Substitutions in a minibinder against protein-L-isoaspartate O-methyltransferase

The target was protein-L-isoaspartate O-methyltransferase from Vibrio cholerae serotype O1.

Target sequence: MANPKADRLIQFLTEQGITSPQVLAAIHALPREFFVAPAMMHQAYDNNALPIGQGQTISQPYIVAKMTELLALTPETKVLEIGTGSGYQTAVLAKLVNHVFTVERIKTLQWDAKRRLKQLDIYNVSTKHGDGWQGWPARGPFDAILVTAAAAKVPQSLLDQLAEGGRMVIPVGEDEQYLYKIVRQGGQFISERVEAVRFVPLVAGDLA

Starting binder sequence: QPPRPREIRVYNERGEDQGLKLRILPGAGVDDDALDRFLAAFNAFRAASGAPPVELTVSSLAELRRYRDEFVAANQ

Computed backbone of the complex, before any changes:
Amino acid sequence: MANPKADRLIQFLTEQGITSPQVLAAIHALPREFFVAPAMMHQAYDNNALPIGQGQTISQPYIVAKMTELLALTPETKVLEIGTGSGYQTAVLAKLVNHVFTVERIKTLQWDAKRRLKQLDIYNVSTKHGDGWQGWPARGPFDAILVTAAAAKVPQSLLDQLAEGGRMVIPVGEDEQYLYKIVRQGGQFISERVEAVRFVPLVAGDLA
Amino acid sequence: QPPRPREIRVYNERGEDQGLKLRILPGAGVDDDALDRFLAAFNAFRAASGAPPVELTVSSLAELRRYRDEFVAANQ
């Protein structure tokens, strides 16, 4: 059965410059409405960030697609997500790699995301309730790190957990925020500023 | 949305800015190999001289290569 809203979203993403067939297919296959509040379901396929409670948001589909594309994922890529949120970005990653590691500061968001993922038969995800600034050292290093909240500066602990040749996509800034792609290469980090963005702040600590 | 310049910086393992700000204008034709060769020359130049911060804008592959060659020459 065709989903005309999903079809239109994919067309929009293509027009906005998203080229990866794998990323587009993952977004097309996932029911984004499962990750938003019932009152907002009619807007699920619009290119908007939507509230998910606890002062958090689900990112615009374009931003999800762009950040995922920048990671250059293969099935073998070991990926860490900071900020599980609604679980939508997590589900997109889970369609593209063999296993996803994800950290969520807010316990109720972690529980709800886990429930949604199980309902969609997505089992290749390990979740941790924890401080996003710390990453997940016990499971590192990672080939890819994706951060879905804005940091005032790139956390050193996340840089330390990036494998050689690994890629990080992270919003950085306070009043003005930009998306950065960072590659670890030959004992250095090569940082490329991509575009202006607006994310909720990456808050230290965890919340039960 | 119109294409944007690529804006490149380099940081060491401690996250410290190494003093390069490189803008690559849209249509410059700079691929990853050309960028890697440029960065290698910059790194050798910085290691040898302790040079002040470098801010460059390039509009072509040829322009990037000219700056690379300047770093090589300055390091001799």

All structures and effects on binding described here were computed by a predictive model, not measured at the bench.

Mutant 1. R14K, in a binder loop, scored about level with the parent sequence, which was the starting design. Arginine only grazed target Q156, and so did lysine, which kept the positive charge. Binder R4 gained a hydrogen bond to the backbone of target V194, with no evident benefit. The substitution was not kept.

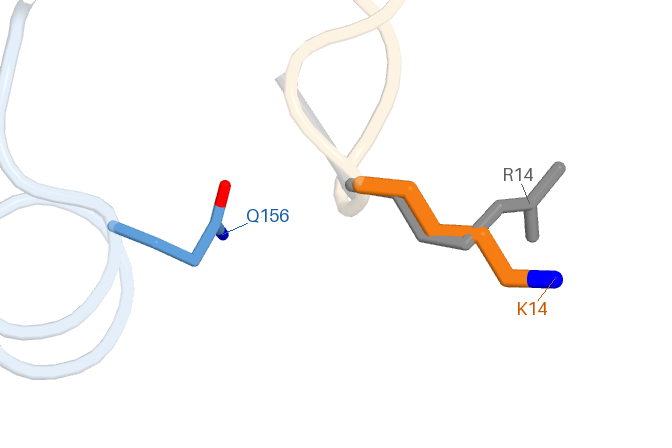
R14K beside target Q156, with the old side chain in gray, the new one in orange and the target in blue. Each close-up shows one of several predicted models, with close polar atoms joined by dashes; the discussion ignores those that don't recur across predictions.

Mutant 2. E7T, in the binder's first strand, left the modelled interaction essentially unchanged. Glutamate had lain against target R193 and formed a salt bridge with it, whereas threonine retained only the hydrogen bond between their backbones. This suggested that strand pairing mattered more here than charge pairing. E7 stayed.

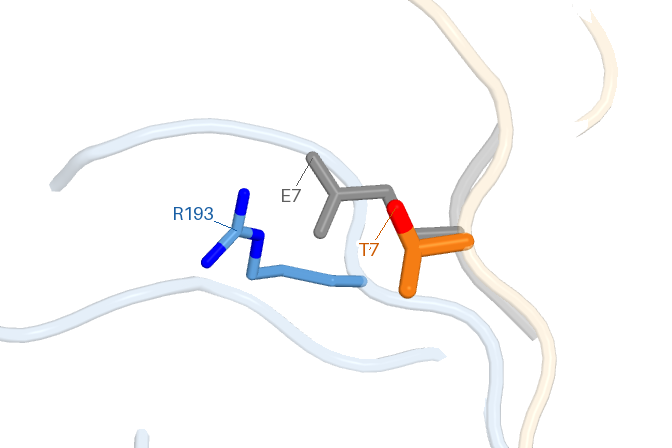
E7T with target R193.

Mutant 3. With N43A, in the binder's first helix, the modelled interaction got stronger. Asparagine had hydrogen-bonded to target Q188, which alanine hardly reached, so the contacts alone did not explain the gain. Alanine favors helices, and an exposed hydrogen bond may have been worth little in competition with water. This mutant became the parent sequence.

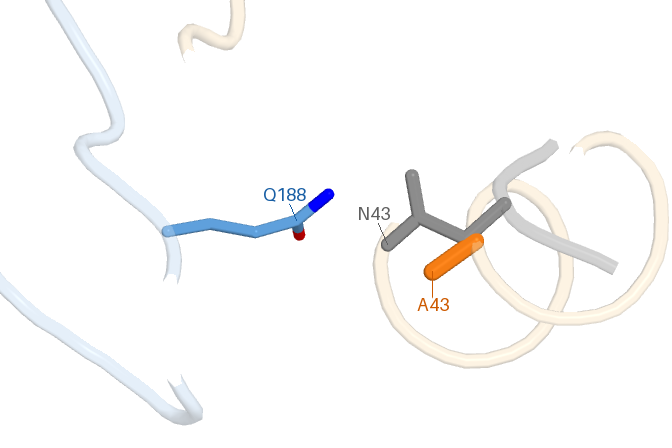
N43A with target Q188.

Mutant 4. R9T and Y11F, both in the first strand, together scored above the parent sequence. The contacts stayed as they were: binder positions 9 and 11 kept their main-chain hydrogen bonds to target S191 and F189, respectively, and the ring at 11 still rested on S191. Threonine suits a strand, and phenylalanine has no hydroxyl to strip of water, so either could have helped. Both were carried forward.

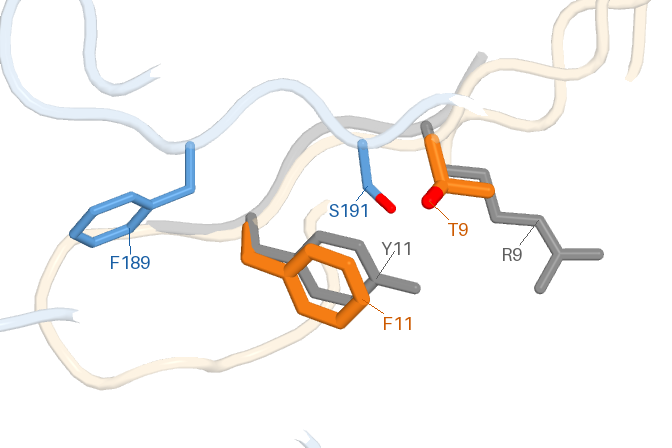
Y11F and R9T with target F189 and S191.

Mutant 5. F11N and E13S, in the first strand and the following loop, made the binder much less likely to bind, by the model. N11 preserved the backbone pairing with target F189 but lost the ring's contact with S191. S13 kept a backbone hydrogen bond with target Q156 but gave up the salt bridge to R184 and the contact with G187. Binder R6 also came near the like charge of target K181. The smaller polar side chains probably covered this surface poorly, although their effects could not be separated. Neither was kept.

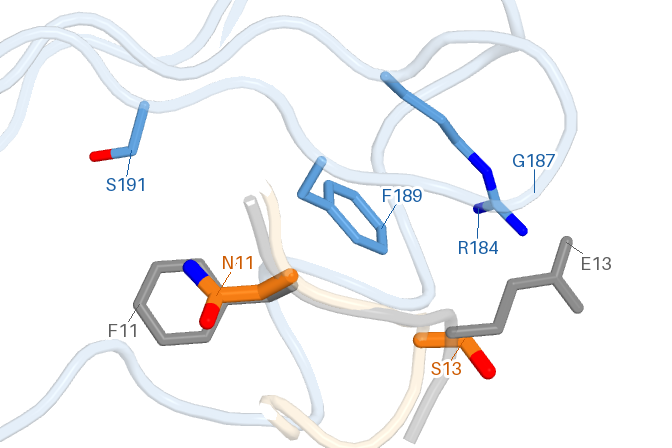
E13S and F11N with target R184, G187, F189 and S191.

Mutant 6. D36Y and F38L in the first helix, with L61I in the second, made the modelled interaction much stronger. D36 had only brushed target Q185, but tyrosine lay against target V183 and I190 and hydrogen-bonded to K181. Binder D32 gained a salt bridge to that lysine, while binder E13 and Q18 settled against target F189 and Q188, respectively. Positions 38 and 61 had no lasting target contact before or after. Covering a hydrophobic patch with an aromatic ring was the likeliest explanation, though effects within the binder's fold could not be excluded. All three substitutions entered the parent sequence.

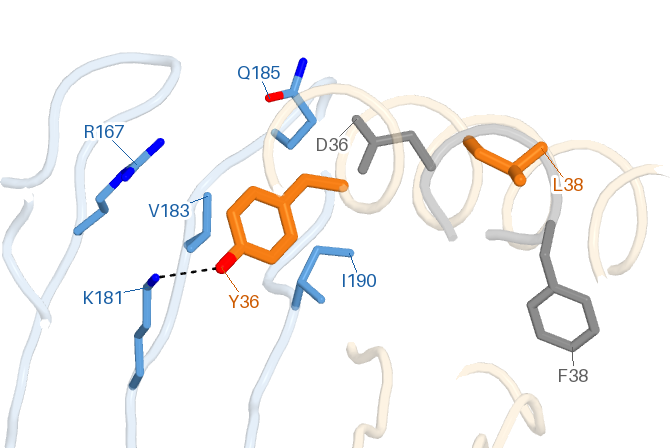
D36Y and F38L with target R167, K181, V183, Q185 and I190.

Mutant 7. S49A, in the first helix, scored much the same as the parent sequence. Neither serine nor alanine made sustained contact with the target, so removing the hydroxyl presumably mattered little. Binder R4 approached the like charge of target R193 without an apparent penalty. S49 was retained.

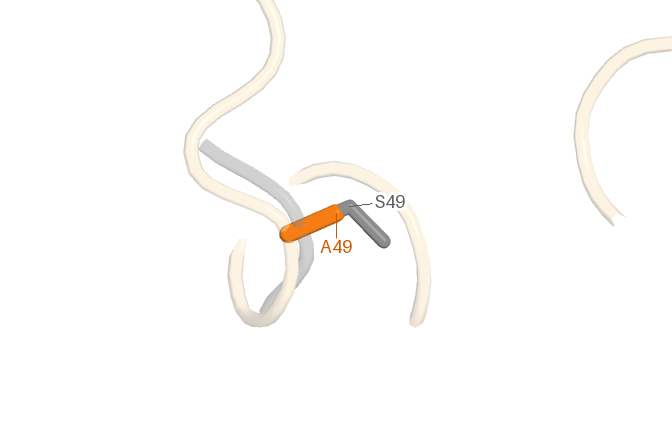
S49A, with no target residue near enough to be drawn.

Mutant 8. D33A, Y36D and A44R, all in the first helix, scored far below the parent sequence. A33 lost the salt bridge to target R167, and R44 made no stable contact where alanine had skimmed target Q188. Aspartate at 36 abandoned target K181, V183 and I190, and the neighboring contacts gained in mutant 6 disappeared too. That reversal supported a major role for the tyrosine, without isolating it. The mutant was discarded.

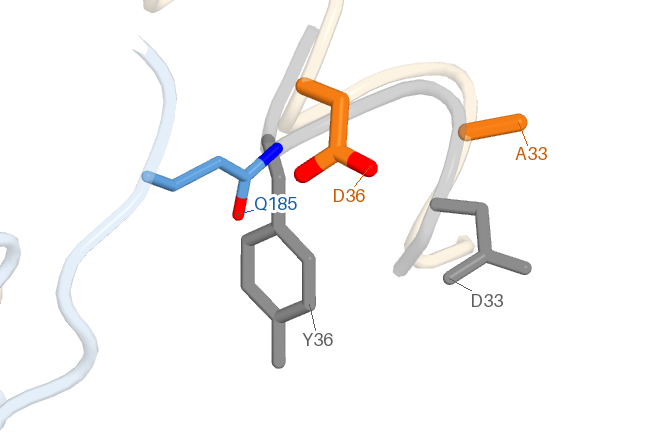
Y36D and D33A with target Q185, the old binder overlaid on the new pose.

Mutant 9. R14K in the loop and E55D in the third strand left the binder about as likely to bind, by the model. K14 made a glancing contact with target Q156, and position 55 stayed out of the interface. Both substitutions conserved charge. The salt bridge from binder D32 to target K181 vanished, which suggested it was dispensable. The parent sequence stood.

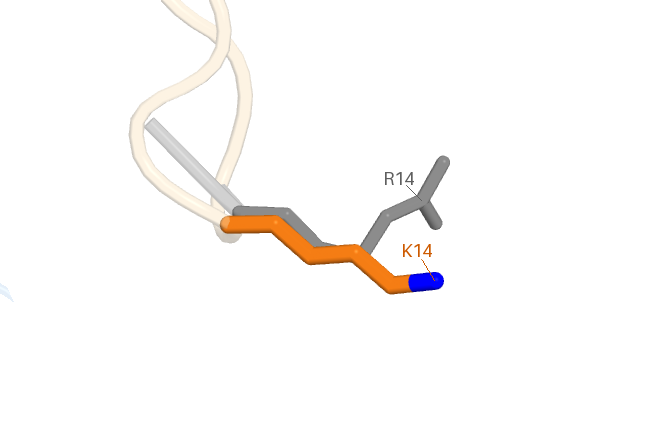
R14K, with no target residue close enough to be shown.

Mutant 10. With T9N and V10L in the first strand and E13L in the loop, the modelled interaction got much weaker. The binder shifted along the target's strand: the backbone partner of position 9 changed from target S191 to R193, and binder F11 now paired with S191. L10 lost valine's snug fit against target Q188 and I190, and binder R6 lost its hold on target E192. L13 found hydrophobic neighbors in target L159, I182 and F189, but lacked glutamate's bonds to Q156 and R184. The new hydrophobic contacts apparently did not repay the disrupted pairing, though no single substitution could be blamed. None was kept.

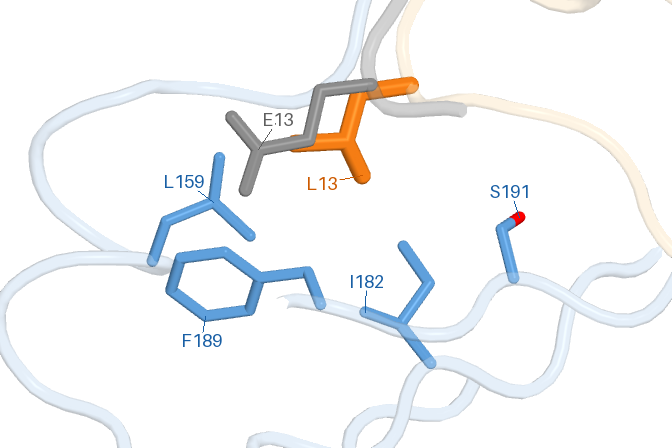
E13L with target L159, I182, F189 and S191, the old binder overlaid on the new pose.

Mutant 11. N75H, near the end of the second helix, made no appreciable difference to the modelled interaction. Neither side chain engaged the target in a lasting way, consistent with a position outside the binding surface. N75 remained.

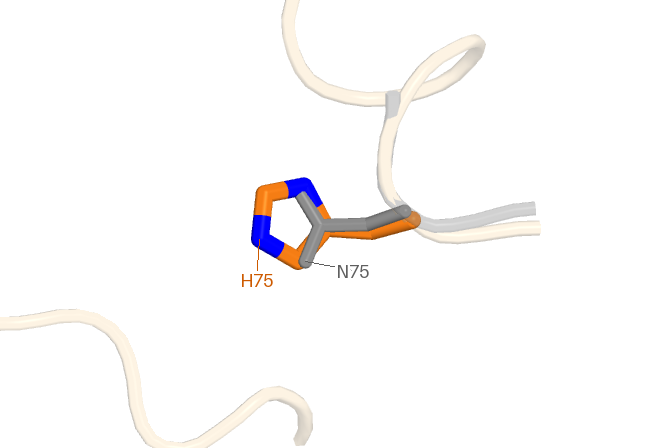
N75H, with no target residue within drawing range.

Mutant 12. E7Y in the first strand and D33Y in the first helix scored on a par with the parent sequence. Y7 kept the backbone pairing with target R193 and leaned on that residue in place of the salt bridge. Y33 lost the salt bridge to target R167, and binder D32 and Y36 lost their polar bonds to target K181. These polar contacts therefore seemed individually unessential, unless the new ring at 7 or a new backbone hydrogen bond between binder N12 and target Q188 compensated. Neither substitution was adopted.

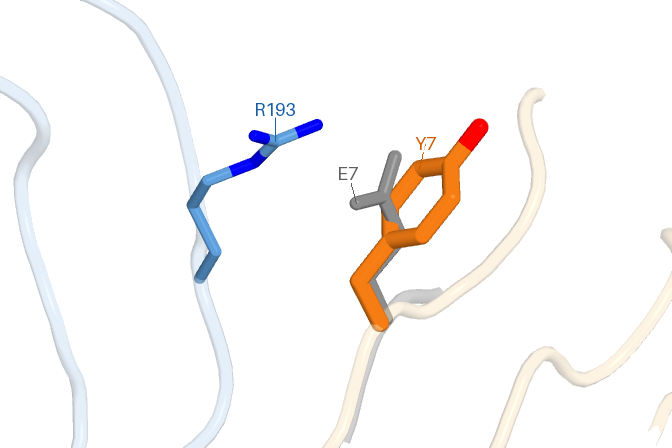
E7Y with target R193.

Mutant 13. Q18L in a loop, with D33E and A40Y in the first helix, left the binder far less likely to bind, by the model. L18 still touched target Q188, while E33 did not maintain the salt bridge to target R167. Y40 kept alanine's contacts with target Q185 and Q188 and added G186. Elsewhere, binder E13 came away from target F189, and binder R6 neared target K181. Since mutant 12 had tolerated losing the R167 bridge, crowding by the large ring or loss of the amide at 18 seemed more plausible causes, but the contacts did not settle this. The parent sequence was retained.

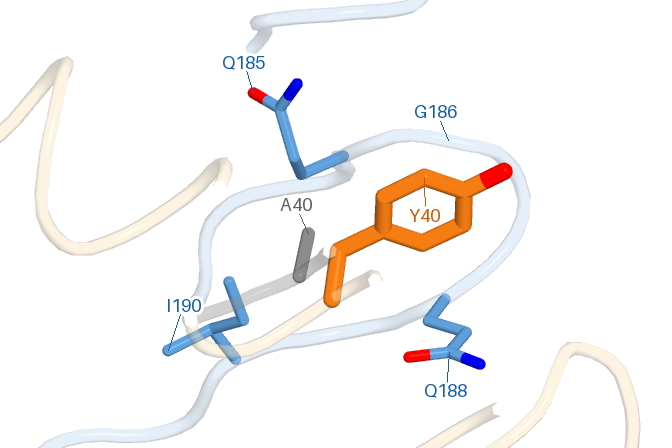
A40Y with target Q185, G186, Q188 and I190.

Mutant 14. R6N and T9I in the first strand, with N12S in the loop, scored far below the parent sequence. N6 lost arginine's salt bridge and close contact with target E192. I9 kept the backbone bond to target S191, and position 12 remained marginal. Binder R4 and P5 gained backbone bonds to target R193 and V194, but binder E7 lost its salt bridge, and Q18 and A40 drew back from target Q188. Removing the charge at 6 was a plausible cause, though it was never tested alone. The substitutions were dropped.

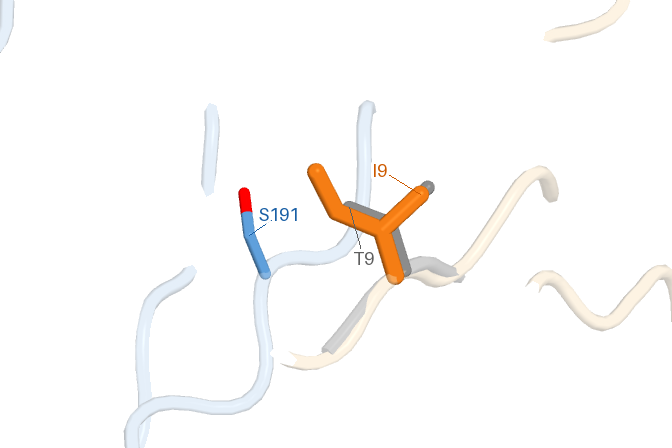
T9I with target S191.

Mutant 15. T9R, which restored the starting residue in the first strand, left the modelled interaction about as strong as before. The backbone bond to target S191 persisted, while binder Y36 gained close contact with target K181 and binder Q18 lost contact with target Q188. This indifference suggested that Y11F had supplied the gain in mutant 4, although the surrounding sequence had since changed. T9 stayed.

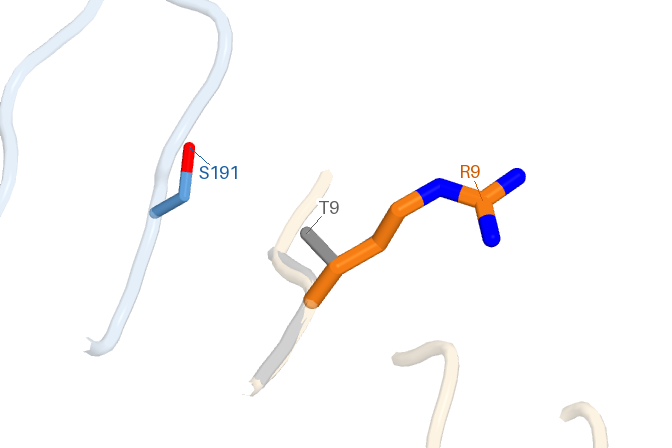
T9R with target S191.

The best design overall was mutant 6, which carried R9T, Y11F, D36Y, F38L, N43A and L61I. It scored far above the starting design, and its interface was predicted with confidence.

Final binder sequence: QPPRPREITVFNERGEDQGLKLRILPGAGVDDDALYRLLAAFAAFRAASGAPPVELTVSSIAELRRYRDEFVAANQ

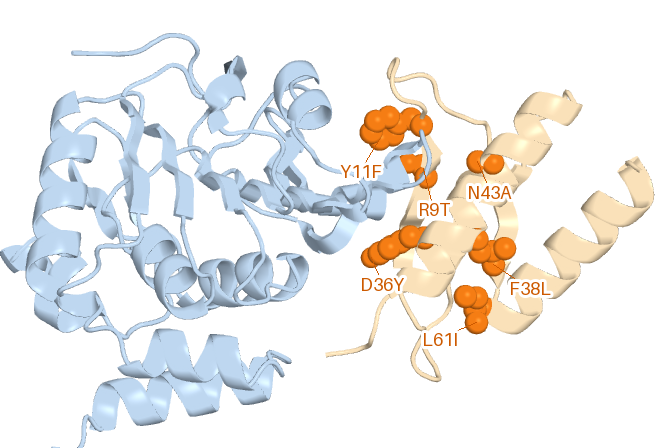
The whole final complex, with the target in pale blue, the binder in pale orange and the side chains that differ from the start as orange spheres.

The predictions favored a binder strand paired with the target's strand, joining the backbones of binder positions 7, 9 and 11 to target R193, S191 and F189. Side chains could vary at 7 (glutamate, threonine or tyrosine) and at 9 (threonine or arginine). The preferred pattern around them was arginine at 6 and isoleucine at 8 against target E192, valine at 10 against Q188 and I190, phenylalanine at 11 over F189 and S191, and glutamate at 13 reaching R184. On the binder's first helix, the model favored tyrosine at 36 over target V183 and I190, alongside binder L39, with small alanines at 40 and 43 near target Q188. The salt bridges from binder D32 and D33 appeared more negotiable.

The predictions argued against combinations that put short polar residues at binder positions 6, 11, 13 or 36, placed a bulky ring at 40, or slid the strand pairing out of register. Each of those losses came from several substitutions at once, so the share belonging to any one position remained an inference.